Engineer: The target is Immunity protein 53, and the site is a patch of helices and adjoining loops. The binder is a nanobody, and numbering runs sequentially along each chain.

Target: MTRIRAIEWDGTVWDDPSPDRLGDLLADMNHRFRFLIVERADAPDPEQSYLQVRLEDDGSHTVEYREGGPLAHCTARVERRPEPWGLDFLVSVVNDWAAGGSDWRTALPWRPLPPEQLA

Starting nanobody: EVQLVESGGRLVRTGGSLRLSCAASGYTSSIYIMGWFRQAPGKEREVVAAIISNTSITWYADSVKGRFTISRDNAKNTVYLQMNSLKPEDTAVYYCAREDWDPYSDSSSELSDYWGQGTQVTVSS

Predicted starting complex, target first:
Amino acid sequence: MTRIRAIEWDGTVWDDPSPDRLGDLLADMNHRFRFLIVERADAPDPEQSYLQVRLEDDGSHTVEYREGGPLAHCTARVERRPEPWGLDFLVSVVNDWAAGGSDWRTALPWRPLPPEQLA
Amino acid sequence: EVQLVESGGRLVRTGGSLRLSCAASGYTSSIYIMGWFRQAPGKEREVVAAIISNTSITWYADSVKGRFTISRDNAKNTVYLQMNSLKPEDTAVYYCAREDWDPYSDSSSELSDYWGQGTQVTVSS
Repeated sequence: MTRIRAIEWDGTVWDDPSPDRLGDLLADMNHRFRFLIVERADAPDPEQSYLQVRLEDDGSHTVEYREGGPLAHCTARVERRPEPWGLDFLVSVVNDWAAGGSDWRTALPWRPLPPEQLA
Repeated sequence: EVQLVESGGRLVRTGGSLRLSCAASGYTSSIYIMGWFRQAPGKEREVVAAIISNTSITWYADSVKGRFTISRDNAKNTVYLQMNSLKPEDTAVYYCAREDWDPYSDSSSELSDYWGQGTQVTVSS
């Protein structure tokens, strides 16, 4: 049974990607392939149980997660920085989330997404 | 202001072990990264290891993976670098550094917000 499903900008799907695969998917994002969605495919509603990373025009990343519905939706900004403060660090956070860990919850400065931005 | 004080650097033989300490004092942000950098004579400073506050998320340079371990004692506000299987190429001044993460702060710095004075590690043949 698939636990984790990664979905690229163009709709390409990766079932149960390895940590290395997730790192590659994040590193391969660019101006055309701007986001990656990772969902808990074994959740009752996978579309409400996910983490999304979006590459911004300035090279920073916006990370969002949802835990069961729009009222449990948070966002964090990860500024563009030299490694390991940049992408390598973000990859570690995403992989902790994918592994079902708890470190990701305190690793970024999460805040609730403003209500008018929820669609 | 946060102040960082490194200690523990000394002369050791190849294959030896050493533990560096970095004690922090002053105001502490709720989310921060602490890490170790090193600079050998004539070379650019490089990051060695880093850890996110209150987590087990760590990062290591390829050159030290499997040999060095970063850890933290939150009660003492101290970060450690355990260095095993030391090689002459590990000879450098080691610096402790800290970068605070705050959703409202400017994070444009290319280097960490706070630095220690450094501690010399010398690995002899």

How do they meet?

Analyst: All structures and binding effects here are inferred by computation, not measured. The nanobody packs hydrophobic side chains against target Trp85, Phe89 and Pro109, with polar links to target Arg81, Asp88 and Asp103. Each candidate mutates the incumbent, the best nanobody so far, and is compared with it.

Engineer: What does p.Ile52Asn in CDR2 do?

Analyst: Computed binding goes down. Binder Ile52 rests against target Phe89 and Ala107, nonpolar partners that probably suit an amide poorly. The candidate has no reliable pose, so its new contacts are unknown.

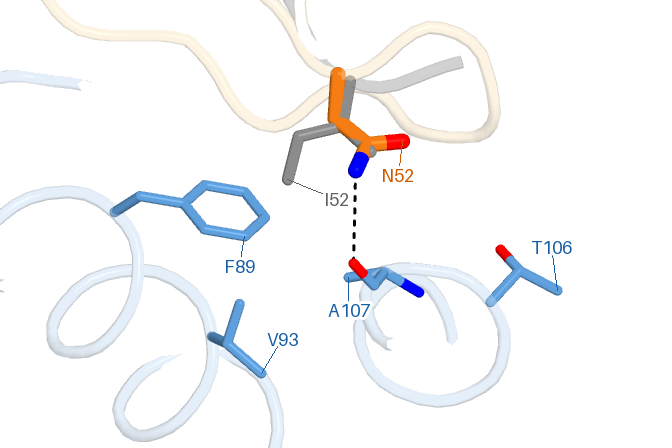
The p.Ile52Asn site, with the old side chain gray, the new one orange, and target residues, including Phe89 and Ala107, blue. Throughout, dashed lines are the polar contacts of just the one model drawn; the text follows the consensus of the predictions, so the two can differ.

Engineer: And p.Ile33Arg in CDR1?

Analyst: It ranks worse. Binder Ile33 lies against target Trp85 and Phe89. Arginine cannot be placed with confidence, but a long, charged side chain may be hard to accommodate by those rings.

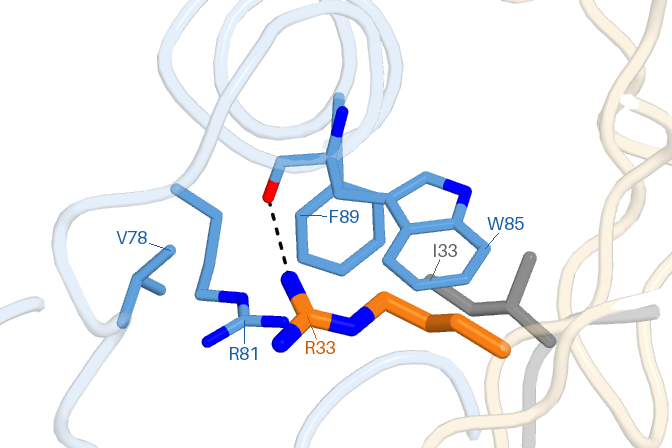
The p.Ile33Arg site with target Arg81, Trp85 and Phe89.

Engineer: How about p.Ile57Val in CDR2?

Analyst: The predicted effect is negative. Binder Ile57 reaches target Val93 and Asp103. Valine is a carbon shorter and may fall short of them, though no dependable pose confirms this.

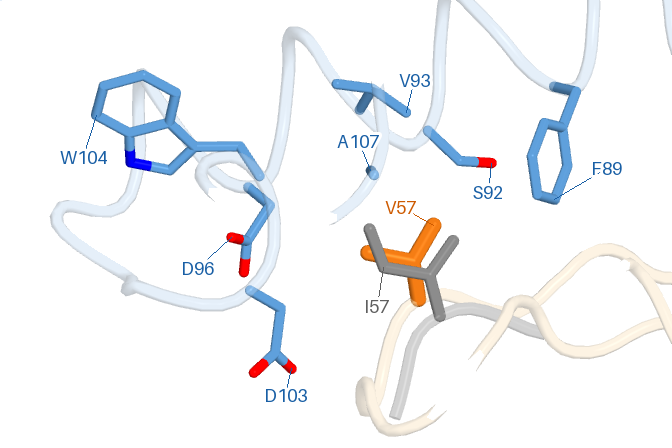
The p.Ile57Val site with target Ser92, Val93, Asp96 and Asp103.

Engineer: What about p.Ile31Thr in CDR1?

Analyst: It is predicted to be harmful. Binder Ile31 contacts target Leu108 and Pro109. The new geometry is uncertain, but the smaller, more polar threonine plausibly covers that hydrophobic surface less well.

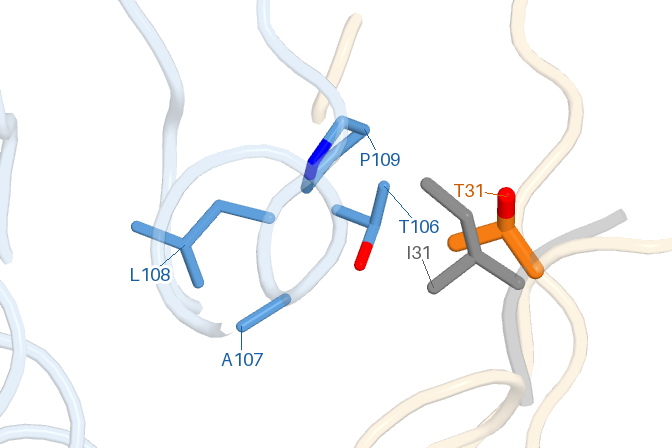
The p.Ile31Thr site with target Leu108 and Pro109.

Engineer: Suppose CDR2 takes both p.Asn54His and p.Ser56Asp?

Analyst: That candidate ranks worse. Binder Asn54 only grazes target Thr106, while binder Ser56 hydrogen-bonds to target Asp103. An aspartate could repel that carboxylate, but with paired mutations and no trustworthy pose, neither can be singled out.

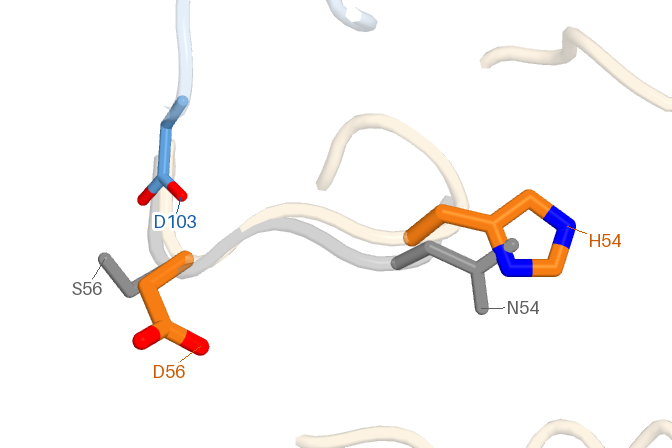
The p.Asn54His and p.Ser56Asp sites with target Asp103.

Engineer: And p.Thr55Asn, in the same loop?

Analyst: It is predicted to destabilize the complex. Binder Thr55 sits against target Asp103 and Thr106. Its branched shape and methyl group may fit better than an amide, whose placement is unresolved.

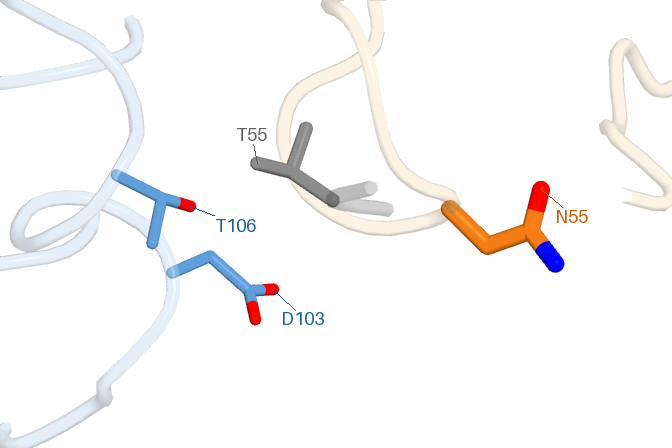
The p.Thr55Asn site with target Asp103 and Thr106.

Engineer: What happens with p.Ile52Tyr in CDR2 plus p.Trp101Tyr in CDR3?

Analyst: Computed binding drops. Binder Ile52 meets target Phe89 and Ala107, and binder Trp101 covers target Leu108 and Pro109. Tyrosine might crowd the former spot or underfill the latter; there is no credible pose, and the effects cannot be separated.

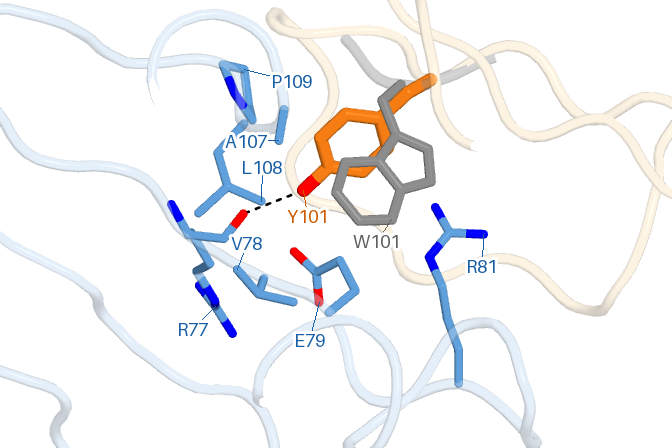
The p.Trp101Tyr site with target Arg77, Leu108 and Pro109.

Engineer: How does p.Ser107Gln in CDR3 fare?

Analyst: It ranks better and becomes the incumbent. Binder Ser107 brushes target Glu79, whereas glutamine makes no lasting target contact, and binder Thr55 loses its packing against target Thr106. The contacts do not explain the gain.

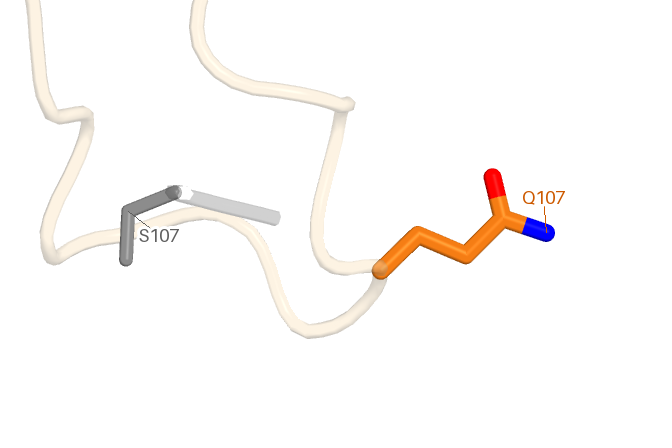
The p.Ser107Gln site, with the old binder overlaid on the new pose and no target residue near enough to draw.

Engineer: With binder Gln107 carried forward, what does p.Ile33Ala do?

Analyst: Computed binding goes down sharply. Trimming binder Ile33 to a methyl group may leave a gap beside target Trp85 and Phe89 in this incumbent, although the candidate yields no reliable structure to check.

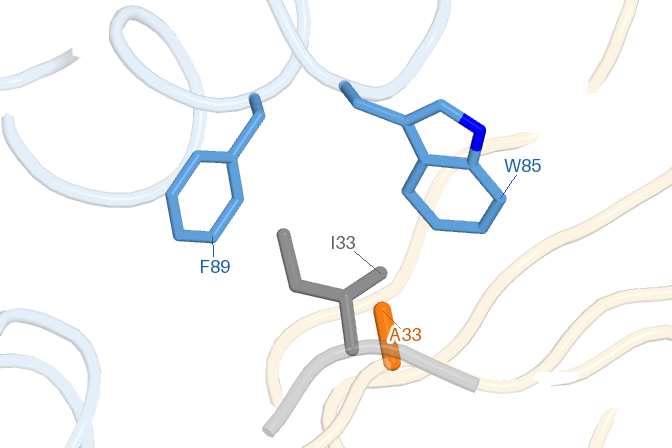
The p.Ile33Ala site with target Trp85 and Phe89.

Engineer: And p.Leu111Phe in CDR3?

Analyst: Its predicted effect is negative. Binder Leu111 packs against target Arg81, while phenylalanine only skims target Arg81, Pro82 and Trp85. Binder Thr55 regains target Thr106, but binder Glu99 loses its hydrogen bond and packing with target Trp85. The rigid ring seems to disturb its neighbours without settling in itself.

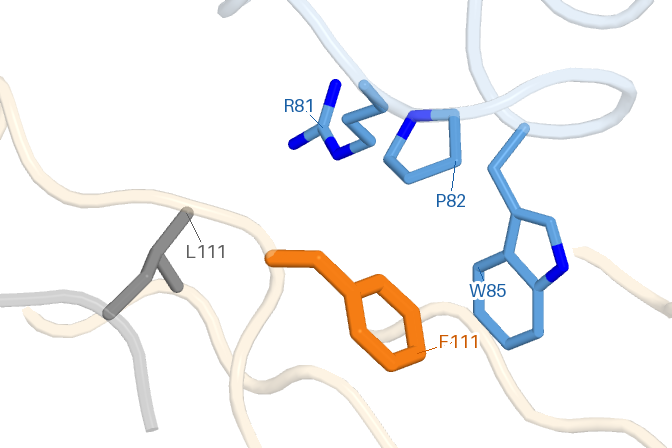
The p.Leu111Phe site with target Arg81, Pro82 and Trp85, the old binder overlaid on the new pose.

Engineer: What about p.Trp101Arg with p.Tyr104Asp, both in CDR3?

Analyst: The pair ranks far worse. In the incumbent, binder Trp101 leans on target Pro109, and binder Tyr104 has no persistent target contact. Losing ring packing or altering the loop's shape could be responsible, but the pose is too uncertain to say.

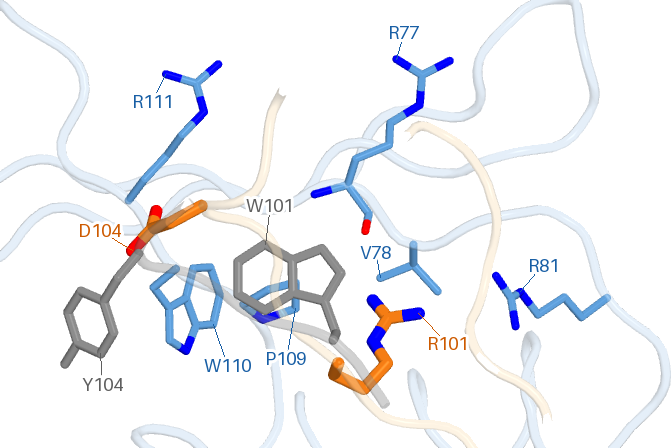
The p.Trp101Arg and p.Tyr104Asp sites with target Arg77, Arg81 and Pro109, the candidate overlaid on the earlier pose.

Engineer: And p.Ser56Arg with p.Trp101Arg?

Analyst: Together they are predicted to be very harmful. They remove the binder hydroxyl that bonds to target Asp103 and the ring that meets target Pro109. Arginine could in principle pair with that aspartate, but no convincing pose emerges, and the blame cannot be divided.

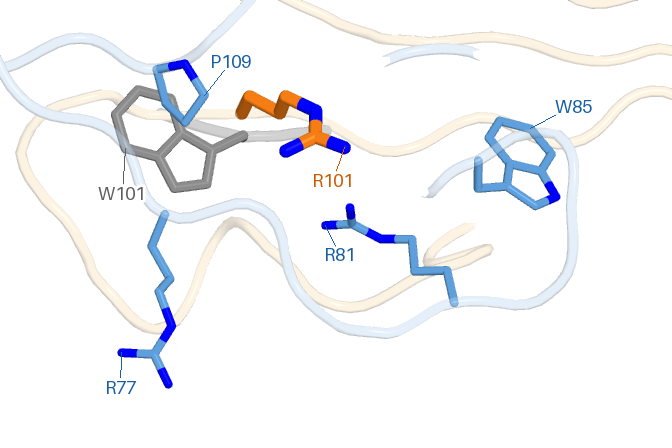
The p.Trp101Arg site with target Arg77, Arg81, Trp85 and Pro109.

Engineer: What about p.Ile33Ala with p.Trp101Arg?

Analyst: Computed binding goes up greatly, making this the incumbent. Binder Ala33 still packs against target Trp85 and Phe89, while binder Arg101 only grazes target Glu79 and Pro109. The pose shifts: binder Phe37, Ile57 and Trp59 gain contacts with target Pro84, Asp96 and Trp85, respectively. Binder Val47 leaves target Pro84, binder Ala50 leaves target Phe89, and binder Ser56 keeps only its backbone hydrogen bond to target Asp103.

On the same background p.Ile33Ala alone ranks far worse, so its effect depends on p.Trp101Arg, which is never tried alone. Perhaps replacing both bulky hydrophobic side chains lets the nanobody reseat around the target's rings.

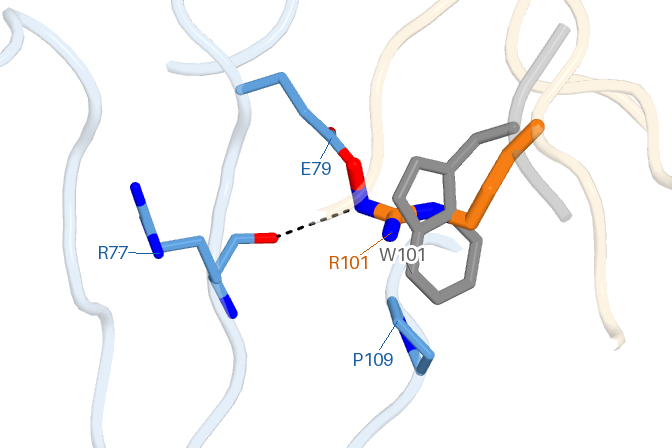
The p.Trp101Arg site with target Arg77, Glu79 and Pro109, the old binder overlaid on the new pose.

Engineer: Keeping that pair, what do p.Tyr32Met and p.Ala33Leu in CDR1 do?

Analyst: They are predicted to destabilize the complex severely. Binder Tyr32 lies against target Arg81 and Phe89, and binder Ala33 against target Trp85 and Phe89. Methionine gives up a flat aromatic face and leucine adds bulk. Either could matter, and the new arrangement is unresolved.

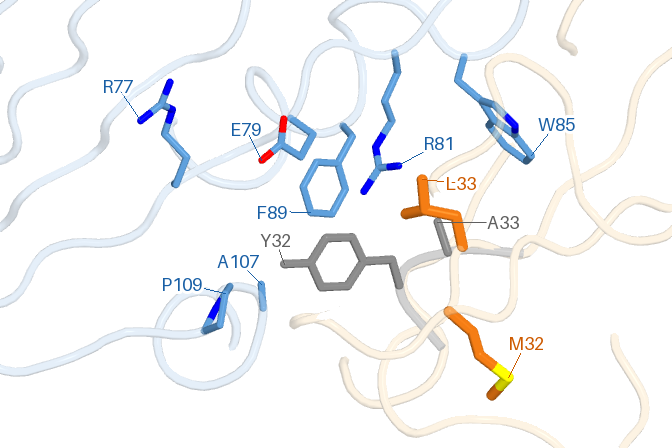
The p.Tyr32Met and p.Ala33Leu sites with target Arg81, Trp85 and Phe89.

Engineer: How about p.Arg98Leu in CDR3?

Analyst: The predicted effect is strongly negative. Binder Arg98 has only marginal contact with target Trp85, and leucine cannot be placed reliably, so contacts do not explain a loss this large. The arginine may support the loop's shape.

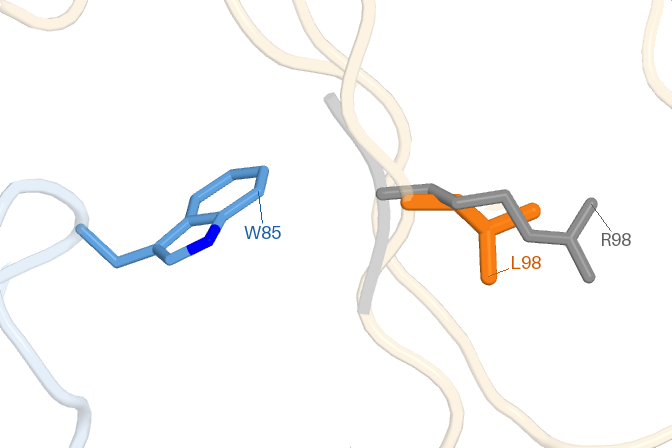
The p.Arg98Leu site with target Trp85.

Engineer: And p.Ala33Phe?

Analyst: It ranks far worse. Binder Ala33 already reaches target Trp85 and Phe89 with just a methyl group, so a phenyl ring probably crowds them, though there is no firm pose to show it.

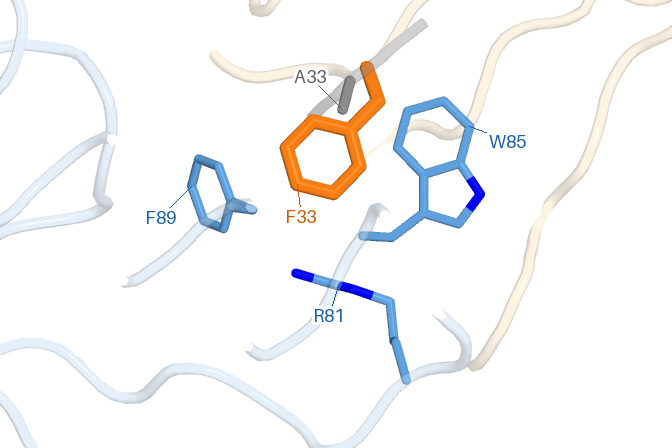
The p.Ala33Phe site with target Arg81, Trp85 and Phe89.

Engineer: Which design is best overall?

Analyst: The one carrying p.Ile33Ala, p.Trp101Arg and p.Ser107Gln. It ranks far better than the start, and its interface is predicted with confidence.

Final nanobody: EVQLVESGGRLVRTGGSLRLSCAASGYTSSIYAMGWFRQAPGKEREVVAAIISNTSITWYADSVKGRFTISRDNAKNTVYLQMNSLKPEDTAVYYCAREDRDPYSDQSSELSDYWGQGTQVTVSS

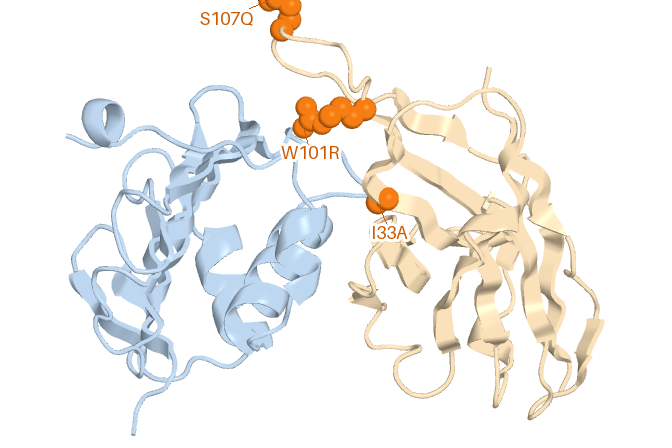
The whole final complex, with the target pale blue, the binder pale orange, and side chains that differ from the start as orange spheres.

Engineer: What does this target want from a binder?

Analyst: The predictions favor close nonpolar packing around target Pro84, Trp85 and Phe89, supplied by binder aromatics Tyr32, Phe37, Trp59 and Trp115, small Ala33 and Ala97, and branched Ile52. Alanine at binder position 33 is favored only alongside Arg101; with Trp101, isoleucine ranks better than alanine or arginine.

Around that core, target Arg81 takes a salt bridge from acidic binder Glu99 and packing from aliphatic binder Leu111, while target Asp88 hydrogen-bonds to binder Trp59. Near target Asp103, the predictions favor keeping binder Thr55, Ser56 and Ile57. They also favor binder Arg98 and Gln107, for reasons the contacts leave open.

They argue against polar replacements for binder Ile31 or Ile52, shortening Ile57, and phenylalanine at binder position 33 or 111. They also caution against discarding a mutation after one background, since a partner mutation can reverse its predicted effect.